Q: What is the target, and where does the binder sit?

A: It is an ABM domain-containing protein from Tenacibaculum. The binder, an antibody Fv, covers a helical stretch, the following loop and the C-terminal strand. The structures and the effects on binding are all computational predictions, not experimental measurements.

Q: Here is the target: MKKVIIVHLEIKQESRESFMKETFSITSKSKEEIGCLEYNVLENCYSENKFMIYEVYENNKAFDDHKESEHYKKYISFVMPILAKEPVIEIY

And the starting Fv: VH: QVQLVQSGAEVKKPGSSVKVSCKASGGIFRRYVISWVRQAPGQGLEWMGGIIPRSGTANYAQKFQGRVTITADESTSTAYMELSSLRSEDTAVYYCARHNLYGASLQFWGQGTLVTVSS VL: DIVMTQSPDSLAVSLGERATINCKSSQSYYSELLMRPGLAWYQQKPGQPPKLLIYWASNRASGVPDRFSGSGSGTDFTLTISSLQAEDVAVYYCQQNNDGIITFGQGTKVEIK

The predicted pose of the binder on its target:
């Protein structure tokens, strides 16, 4: 059963450039994962620095593999300090 | 934008019940958890329980298990907390607050509802 | 349920000086999803609902001044006010969320000396 992850992020303005760079990196690496079917970063066109990351994995194992990856661990450590608000996460 | 508006103050007799409402606006009601926190005069904050409106799944603090019932109505974006078998030590301000399902913090709070239990 | 213990129960600090509040939990909660402890700090002034200051142990909430910082891991956490201002006189609470069960510390009253 496919695993869908939706992450809503609000980024501090001063961190926008580093956010874009690091988020491009994790996007590229996540798309190389065998079980990653979708990894898309979207910005709210009416609200600067409000992003959504849309992720689809082929199953629970694929999502677990993603969470164990070096690029996931690096990204979480990077992004949490630069958030303006607590992230909103939905798992389906 | 997000607002939590609670029902008004109540005066109750010991042994009765009270039901406080919390109407949410400015957000997507079903996506979040609504928690209830009370504070007796001069005392600290005490979490009572919370509910996920979409599923109706509620969790309760051990202290209140059996006396508190938390419900939600998605059609009116309103959560309810009912506390039964009231005692004088239940006199407190009762807050509702919203937090993310996978989050750890209560970002938005209602204005509070004073419930007074007196003989 | 997890017990959250704050120390001290109250403290008096001169304007411009550092205030330090400690919070200890009876057991730790760690989110594998966010790789952080589920720990928050709140400020409450008389007649008002609590206001979120810090989430996930060290993240400053929107609109919270830089003088507020959170730190710690495992079961030991600290809120620091680097330079106390008059408007910082309040009661401060730590809070943990353990798998949907929330508990608060007993509170720490901060006063101007």
């Amino acid at each position: 059963m496919k695993k869908v992850i939706i992450v809503h992020l609000e980024i501090k303005q001063e961190s926008r450039e580093s956010f874009m760079k690091e988020t491009f990196s994790i996007t590229s690496k996540s798309k190389e994962e065998i079980g990653c079917l979708e990894y898309n970063v979207l910005e709210n066109c009416y609200s600067e620095n409000k992003f959504m990351i849309y992720e689809v994995y082929e199953n629970n194992k694929a999502f677990d593999d993603h969470k164990e990856s070096e690029h996931y661990k690096k990204y979480i450590s990077f992004v949490m300090p630069i958030l303006a608000k607590e992230p909103v996460i939905e798992i389906y | 934008q997000v607002q939590l508006v609670q029902s008004g103050a109540e005066v109750k007799k010991p042994g009765s019940s009270v039901k406080v409402s919390c109407k949410a606006s400015g957000g997507i009601f079903r996506r979040y958890v609504i928690s209830w926190v009370r504070q007796a005069p001069g005392q600290g904050l005490e979490w009572m329980g919370g509910i996920i409106p979409r599923s109706g799944t509620a969790n309760y603090a051990q202290k209140f298990q059996g006396r508190v019932t938390i419900t939600a109505d998605e059609s009116t974006s309103t959560a309810y907390m009912e506390l039964s078998s009231l005692r004088s030590e239940d006199t407190a301000v009762y807050y509702c607050a919203r937090h993310n399902l996978y989050g750890a913090s209560l970002q938005f709070w209602g204005q509070g509802t004073l419930v007074t239990v007196s003989s | 349920d997890i017990v959250m213990t704050q120390s001290p129960d109250s403290l008096a600090v001169s304007l411009g000086e550092r205030a330090t509040i400690n919070c200890k939990s009876s057991q730790s909660y760690y989110s594998e999803l966010l790789m952080r402890p589920g720990l928050a700090w709140y400020q409450q002034k008389p007649g008002q609902p609590p206001k979120l200051l810090i989430y996930w142990a060290s993240n400053r909430a929107s609109g919270v001044p830089d003088r507020f910082s959170g730190s710690g891991s495992g079961t030991d956490f600290t809120l620091t006010i680097s330079s106390l201002q008059a408007e910082d006189v309040a009661v401060y609470y730590c809070q943990q969320n353990n798998d949907g069960i929330i508990t608060f510390g007993q509170g720490t009253k901060v006063e101007i000396k």

How do they meet?

A: Binder residues carry HC or LC, for heavy or light chain, numbered sequentially along each; unprefixed residues are the target's. Glu86 takes hydrogen bonds from both chains. HC Tyr102, LC Leu33 and LC Leu34 surround hydrophobic Ile89, while HC Arg31 forms a salt bridge with Glu90. This design is our initial reference.

Q: What happens with HC p.Leu101Asn and LC p.Glu32Asp?

A: The mutant scores far below the reference. Neither original residue holds a steady target contact, and the mutant cannot be placed reliably, so contacts offer no explanation.

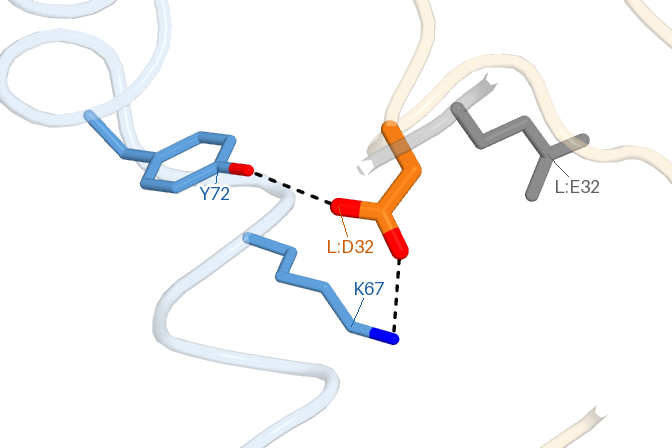
LC p.Glu32Asp near Lys67 and Tyr72, with the old side chain gray, the new one orange and target residues blue. Dashes in these pictures mark polar contacts in a single prediction; a bond that most other predictions lack is treated as absent in the text.

Q: And HC p.Asn100Leu with HC p.Ser105Thr?

A: Predicted affinity is lower. The leucine rests against Glu86 and Val88 but gives up asparagine's hydrogen bonds to Glu86 and the Pro87 backbone. The threonine keeps serine's bond to Glu86. Either change could be responsible.

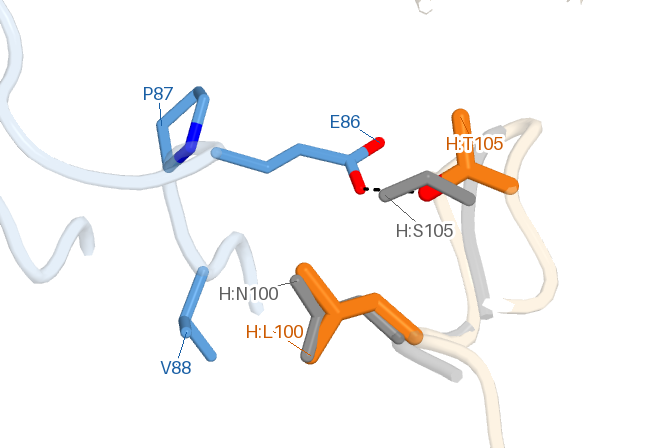
HC p.Asn100Leu and HC p.Ser105Thr beside Glu86, Pro87 and Val88.

Q: What about HC p.Asn100Glu with LC p.Met35Lys?

A: The prediction is about level, so the reference stays. The glutamate trades asparagine's hydrogen bonds for contact with Val88. Where methionine lies against Lys73 and Ile76, the lysine pairs with Glu68, bonds to the Lys67 backbone and lines Tyr72 and Ile76. Gains and losses may cancel.

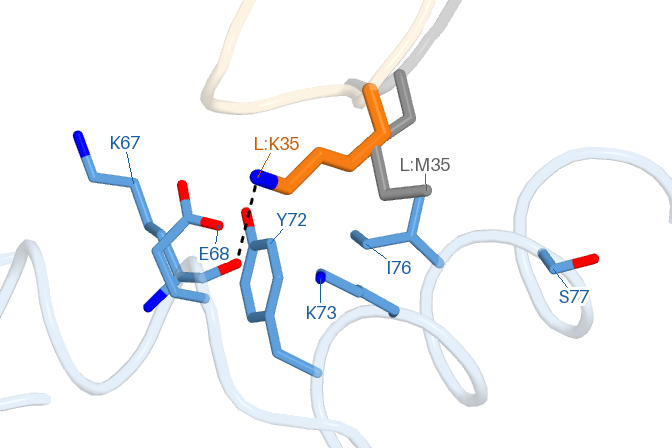
LC p.Met35Lys among Lys67, Glu68, Tyr72, Lys73 and Ile76.

Q: How do HC p.Gly103Leu and LC p.Tyr55Gln fare?

A: They are predicted to impair binding greatly. The leucine adds packing on Glu86 and Pro87, but the glutamine loses tyrosine's hold on Lys85 and Glu86. HC Ala104 and HC Ser105 also lose their bonds to Glu86, suggesting a disrupted polar network.

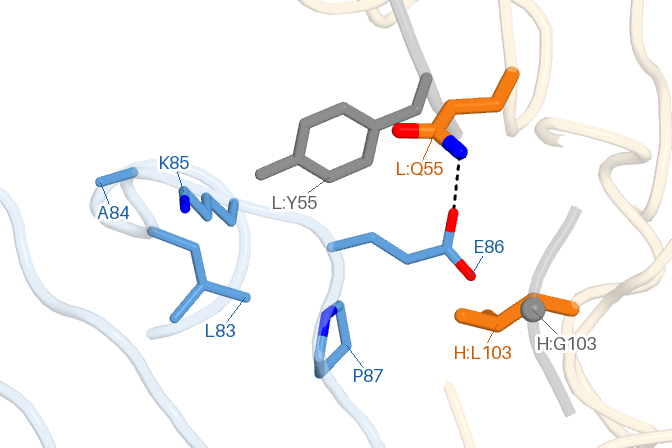
LC p.Tyr55Gln and HC p.Gly103Leu around Lys85, Glu86 and Pro87.

Q: And HC p.Asn100Pro with LC p.Met35Lys?

A: This mutant comes out ahead in the prediction and becomes the reference. The lysine again pairs with Glu68, the proline lies against Glu86 and Val88, and HC Arg31 gains His8 and Val88, though LC Leu34 loses Pro87 and Ile89. Only proline distinguishes this from the HC Glu100 mutant; it may stiffen the loop while avoiding a negative charge near Glu86.

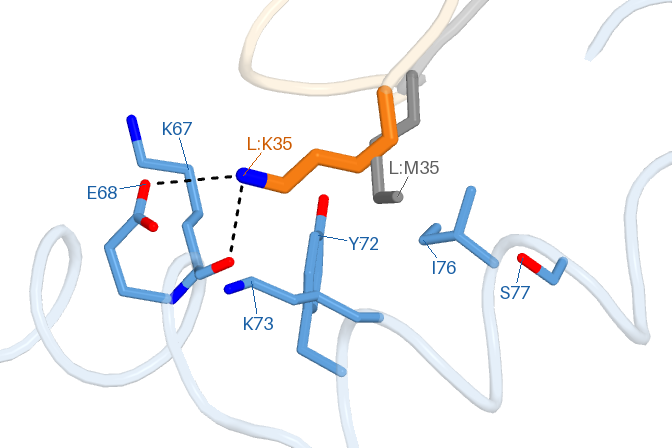
LC p.Met35Lys beside Lys67, Glu68, Tyr72 and Ile76.

Q: What do HC p.Tyr102Ala and LC p.Glu32Thr do?

A: The predicted effect is strongly negative. Tyrosine's ring covers Ile89 and Ile91, whereas alanine only grazes Ile89. Threonine removes a like charge near Glu68, but the lost hydrophobic cover probably outweighs any relief.

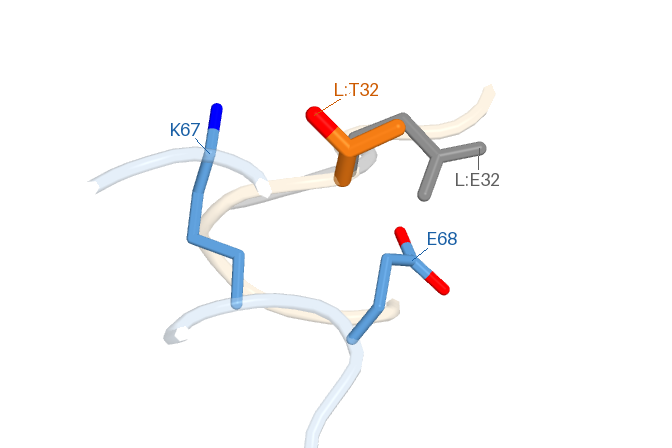
LC p.Glu32Thr near Lys67 and Glu68.

Q: How about HC p.Arg31Gln with LC p.Asn59Glu?

A: It scores below the reference. The glutamine hydrogen-bonds to His8 and Glu90 but, being neutral, cannot keep the salt bridge. The glutamate touches Met80 yet lacks asparagine's donor for bonding to that backbone.

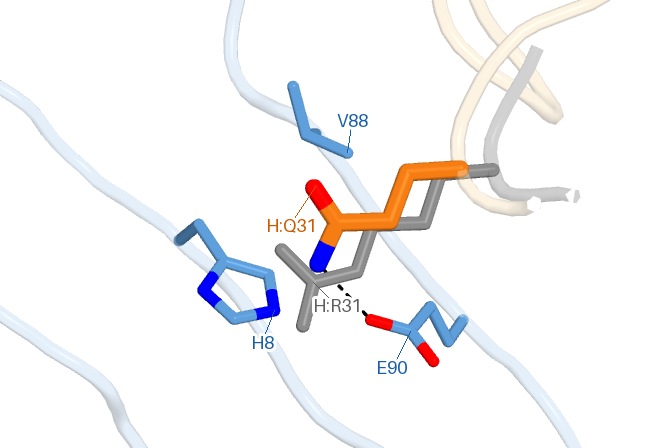
HC p.Arg31Gln with His8, Val88 and Glu90.

Q: And HC p.Tyr102Trp with HC p.Gly103Asn?

A: Predicted affinity is far lower. No dependable pose emerges, so the new contacts are unknown. Larger side chains might crowd the loop where it meets Glu86, Ile89 and Ile91, but that is conjecture.

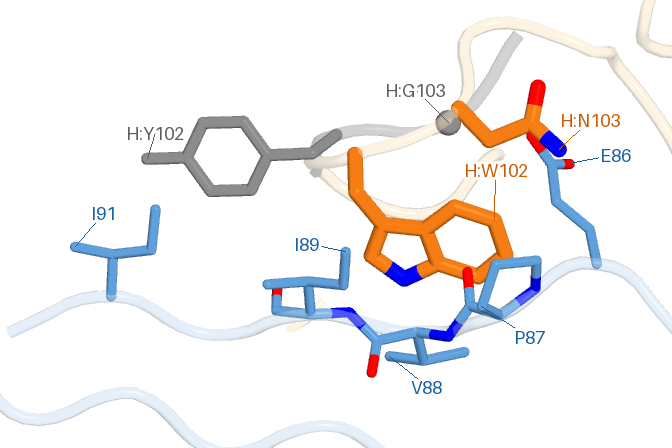
HC p.Tyr102Trp and HC p.Gly103Asn laid onto the reference pose near Glu86, Ile89 and Ile91.

Q: What follows from HC p.Tyr102Leu and LC p.Leu33Ile?

A: The mutant falls far behind in the prediction. HC Leu102 still meets Ile89 and Ile91. LC Ile33 keeps the backbone bond to Tyr72 but loses Ile89, which LC Leu34 regains along with Pro87. These shifts hardly explain the drop; side-chain shape may matter.

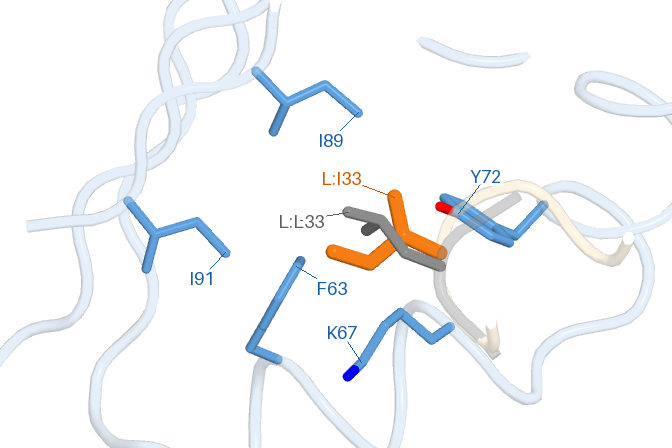
LC p.Leu33Ile among Phe63, Tyr72, Ile89 and Ile91.

Q: What about HC p.Tyr32Thr and HC p.Arg54Lys?

A: Together they score far below the reference. Tyrosine's contact with Val88 and arginine's with Tyr92 vanish, and HC Arg31 slips off His8 and Val88. Lysine keeps the charge but lacks arginine's flat end, which suits an aromatic neighbor.

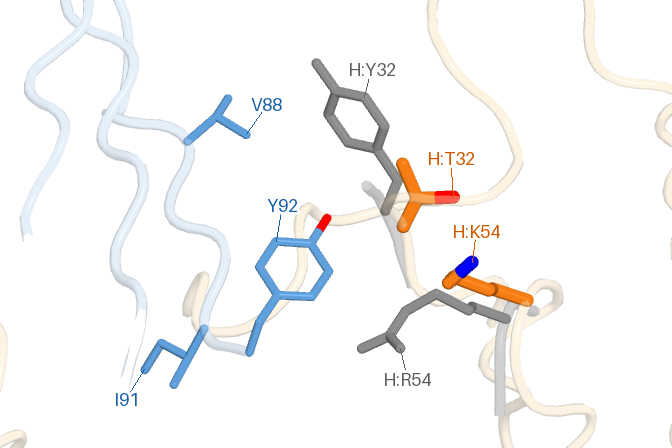
HC p.Arg54Lys and HC p.Tyr32Thr near Val88, Ile91 and Tyr92.

Q: And HC p.His99Gly with LC p.Glu32Asp?

A: The pair is predicted to improve binding and joins the reference. The shorter acid forms a salt bridge with Lys67, despite nearby Asp64 and Glu68, and LC Leu33 gains Phe63 and Ile91. HC position 99 has no steady contact either way, so any effect there is probably indirect. The same aspartate scores poorly alongside HC Asn101, so it guarantees no gain.

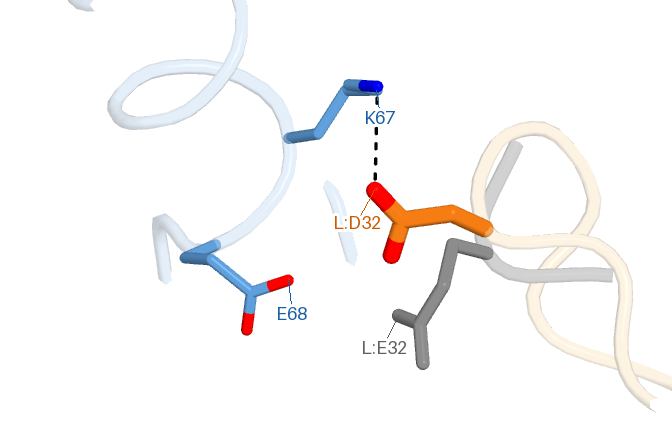
LC p.Glu32Asp beside Lys67 and Glu68.

Q: What do HC p.Tyr32Gln and HC p.Arg54Thr do?

A: That mutant scores far below the reference. The glutamine hardly meets Val88, which tyrosine covers, and the threonine loses arginine's contact with Tyr92, suggesting that this strand favors large, flat partners.

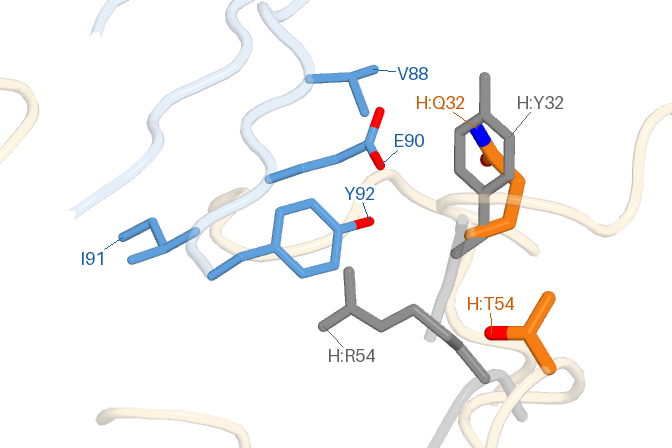
HC p.Arg54Thr and HC p.Tyr32Gln near Val88, Glu90 and Tyr92.

Q: How do HC p.Tyr102Thr and HC p.Ala104Leu compare?

A: Predicted affinity is much lower. The threonine touches Ile89 and bonds to its backbone but leaves Ile91. The leucine keeps alanine's backbone bond to Glu86, while LC Leu34 loses Met80. A new hydrogen bond seemingly cannot replace the ring, though leucine's bulk may contribute.

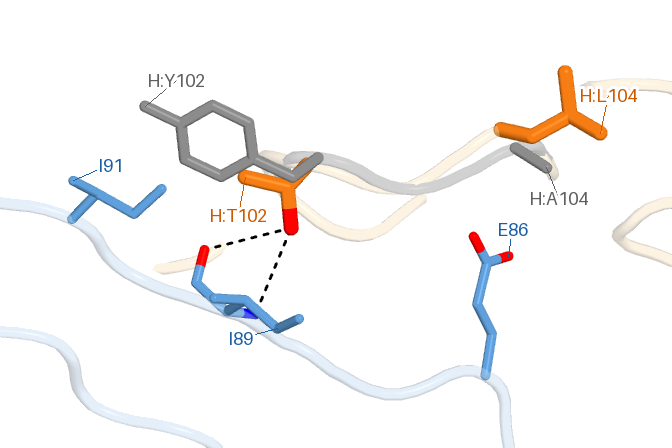
HC p.Tyr102Thr and HC p.Ala104Leu with Glu86, Ile89 and Ile91.

Q: What about HC p.Leu101Thr with LC p.Leu34Phe?

A: The predicted effect is positive, and both changes enter the reference. LC Leu34 reaches only Met80, whereas phenylalanine spans Met80, Pro87 and Ile89; LC Tyr55 also gains Lys85. HC position 101 merely brushes Ile89 before and after, so the ring filling a hydrophobic patch is the likelier cause, though it is not isolated.

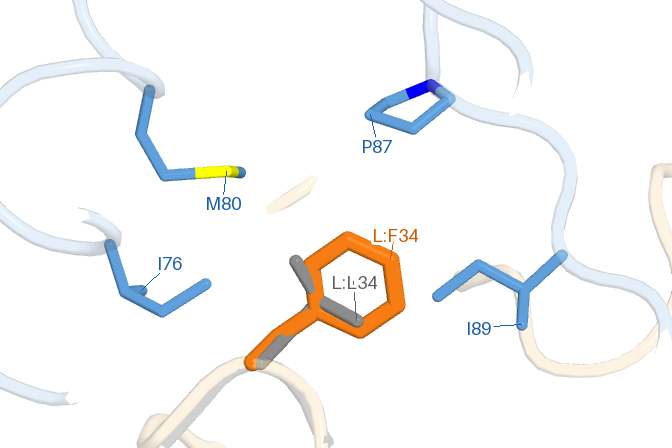
LC p.Leu34Phe among Ile76, Met80, Pro87 and Ile89.

Q: And HC p.Pro100Gly with LC p.Leu33Val?

A: They are predicted to impair binding severely. The glycine loses Glu86 and Val88, and the smaller valine no longer reaches Phe63. HC Arg31 and HC Arg54 also shed packing, perhaps because a looser loop shifts the heavy chain.

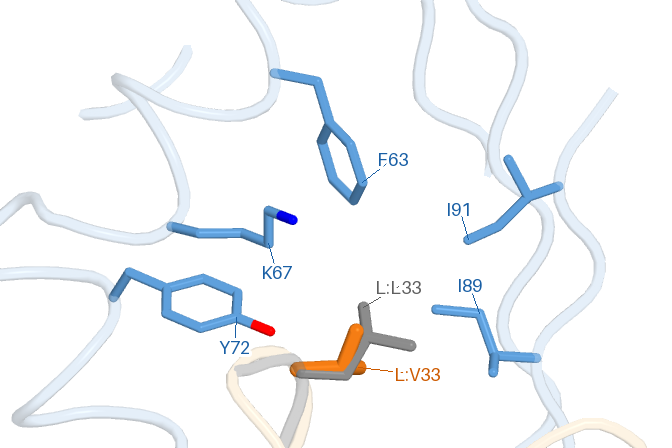
LC p.Leu33Val with Phe63, Tyr72 and Ile89.

Q: What happens with HC p.Arg54Ile and HC p.Ala104Arg?

A: The mutant comes out far behind in the prediction. The isoleucine loses Tyr92, and the new arginine only retains alanine's backbone bond to Glu86. Light-chain packing on Phe63, Lys67 and Lys85 also goes, possibly displaced by the added bulk.

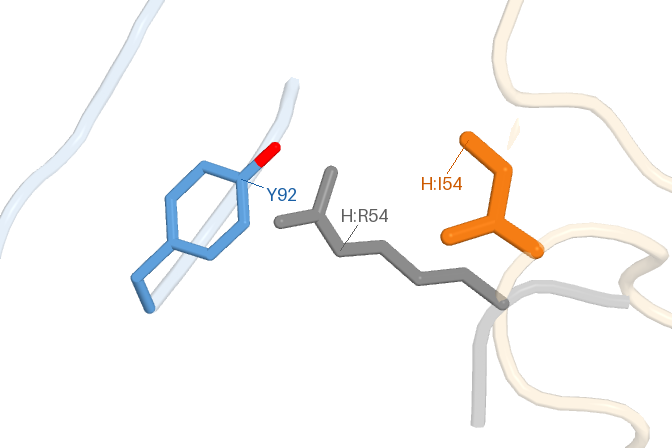
HC p.Arg54Ile near Tyr92.

Q: How about LC p.Tyr55Leu and LC p.Asn59Thr?

A: The predicted effect is sharply negative. The leucine still touches Glu86 but loses Lys85, and the threonine scarcely reaches Met80. Hydrogen bonds to the Glu86 and Met80 backbones disappear, probably loosening the modeled hold on the target's loop.

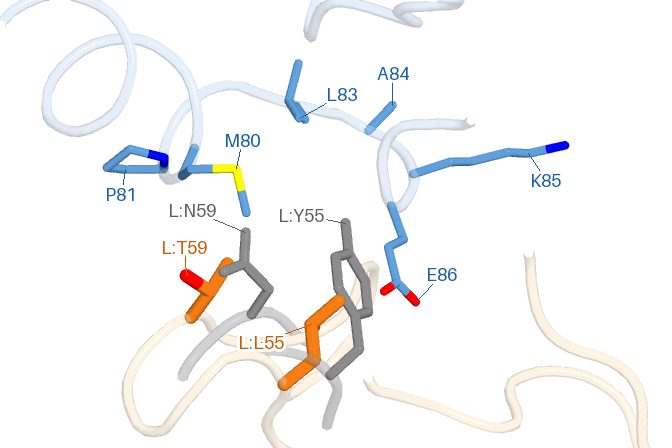
LC p.Tyr55Leu and LC p.Asn59Thr along Met80, Lys85 and Glu86.

Q: And HC p.Thr101Lys with LC p.Tyr55Arg?

A: It scores below the reference. Despite its complementary charge, the arginine only skims Glu86, losing tyrosine's packing and hydrogen bond, and LC Trp56 loses Glu86 too. The lysine finds no steady partner.

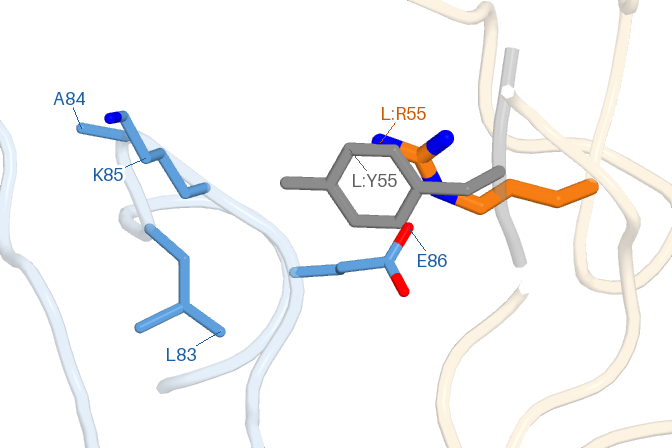
LC p.Tyr55Arg beside Lys85 and Glu86.

Q: Which design is best overall?

A: The one carrying HC p.His99Gly, HC p.Asn100Pro, HC p.Leu101Thr, LC p.Glu32Asp, LC p.Leu34Phe and LC p.Met35Lys. Its predicted affinity is far higher than the starting design's, and its interface is modeled confidently.

Its sequence is: VH: QVQLVQSGAEVKKPGSSVKVSCKASGGIFRRYVISWVRQAPGQGLEWMGGIIPRSGTANYAQKFQGRVTITADESTSTAYMELSSLRSEDTAVYYCARGPTYGASLQFWGQGTLVTVSS VL: DIVMTQSPDSLAVSLGERATINCKSSQSYYSDLFKRPGLAWYQQKPGQPPKLLIYWASNRASGVPDRFSGSGSGTDFTLTISSLQAEDVAVYYCQQNNDGIITFGQGTKVEIK

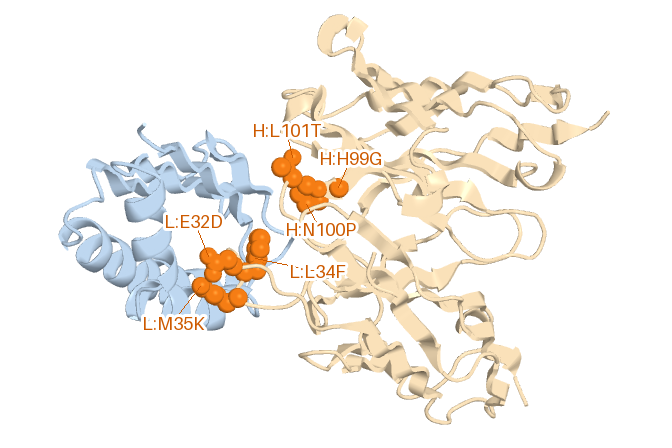
The whole complex, with the target pale blue, the binder pale orange and side chains differing from the start as orange spheres.

Q: What does this target want from a binder?

A: The predictions favor hydrophobic cover around Ile89, from HC Tyr102, LC Leu33 and LC Phe34. Around Glu86 they favor hydrogen bonds from LC Tyr55, LC Trp56, HC Ser105 and the HC Ala104 backbone, with rigid HC Pro100 alongside and LC Asn59 bonding to Met80. Charges pair HC Arg31 with Glu90, LC Asp32 with Lys67 and LC Lys35 with Glu68, while HC Tyr32 and HC Arg54 cover Val88 and Tyr92.

Paired changes leave individual blame uncertain, but the predictions disfavor replacing those binder tyrosines or arginines, enlarging HC Gly103 or HC Ala104, and putting a beta-branched residue at LC position 33.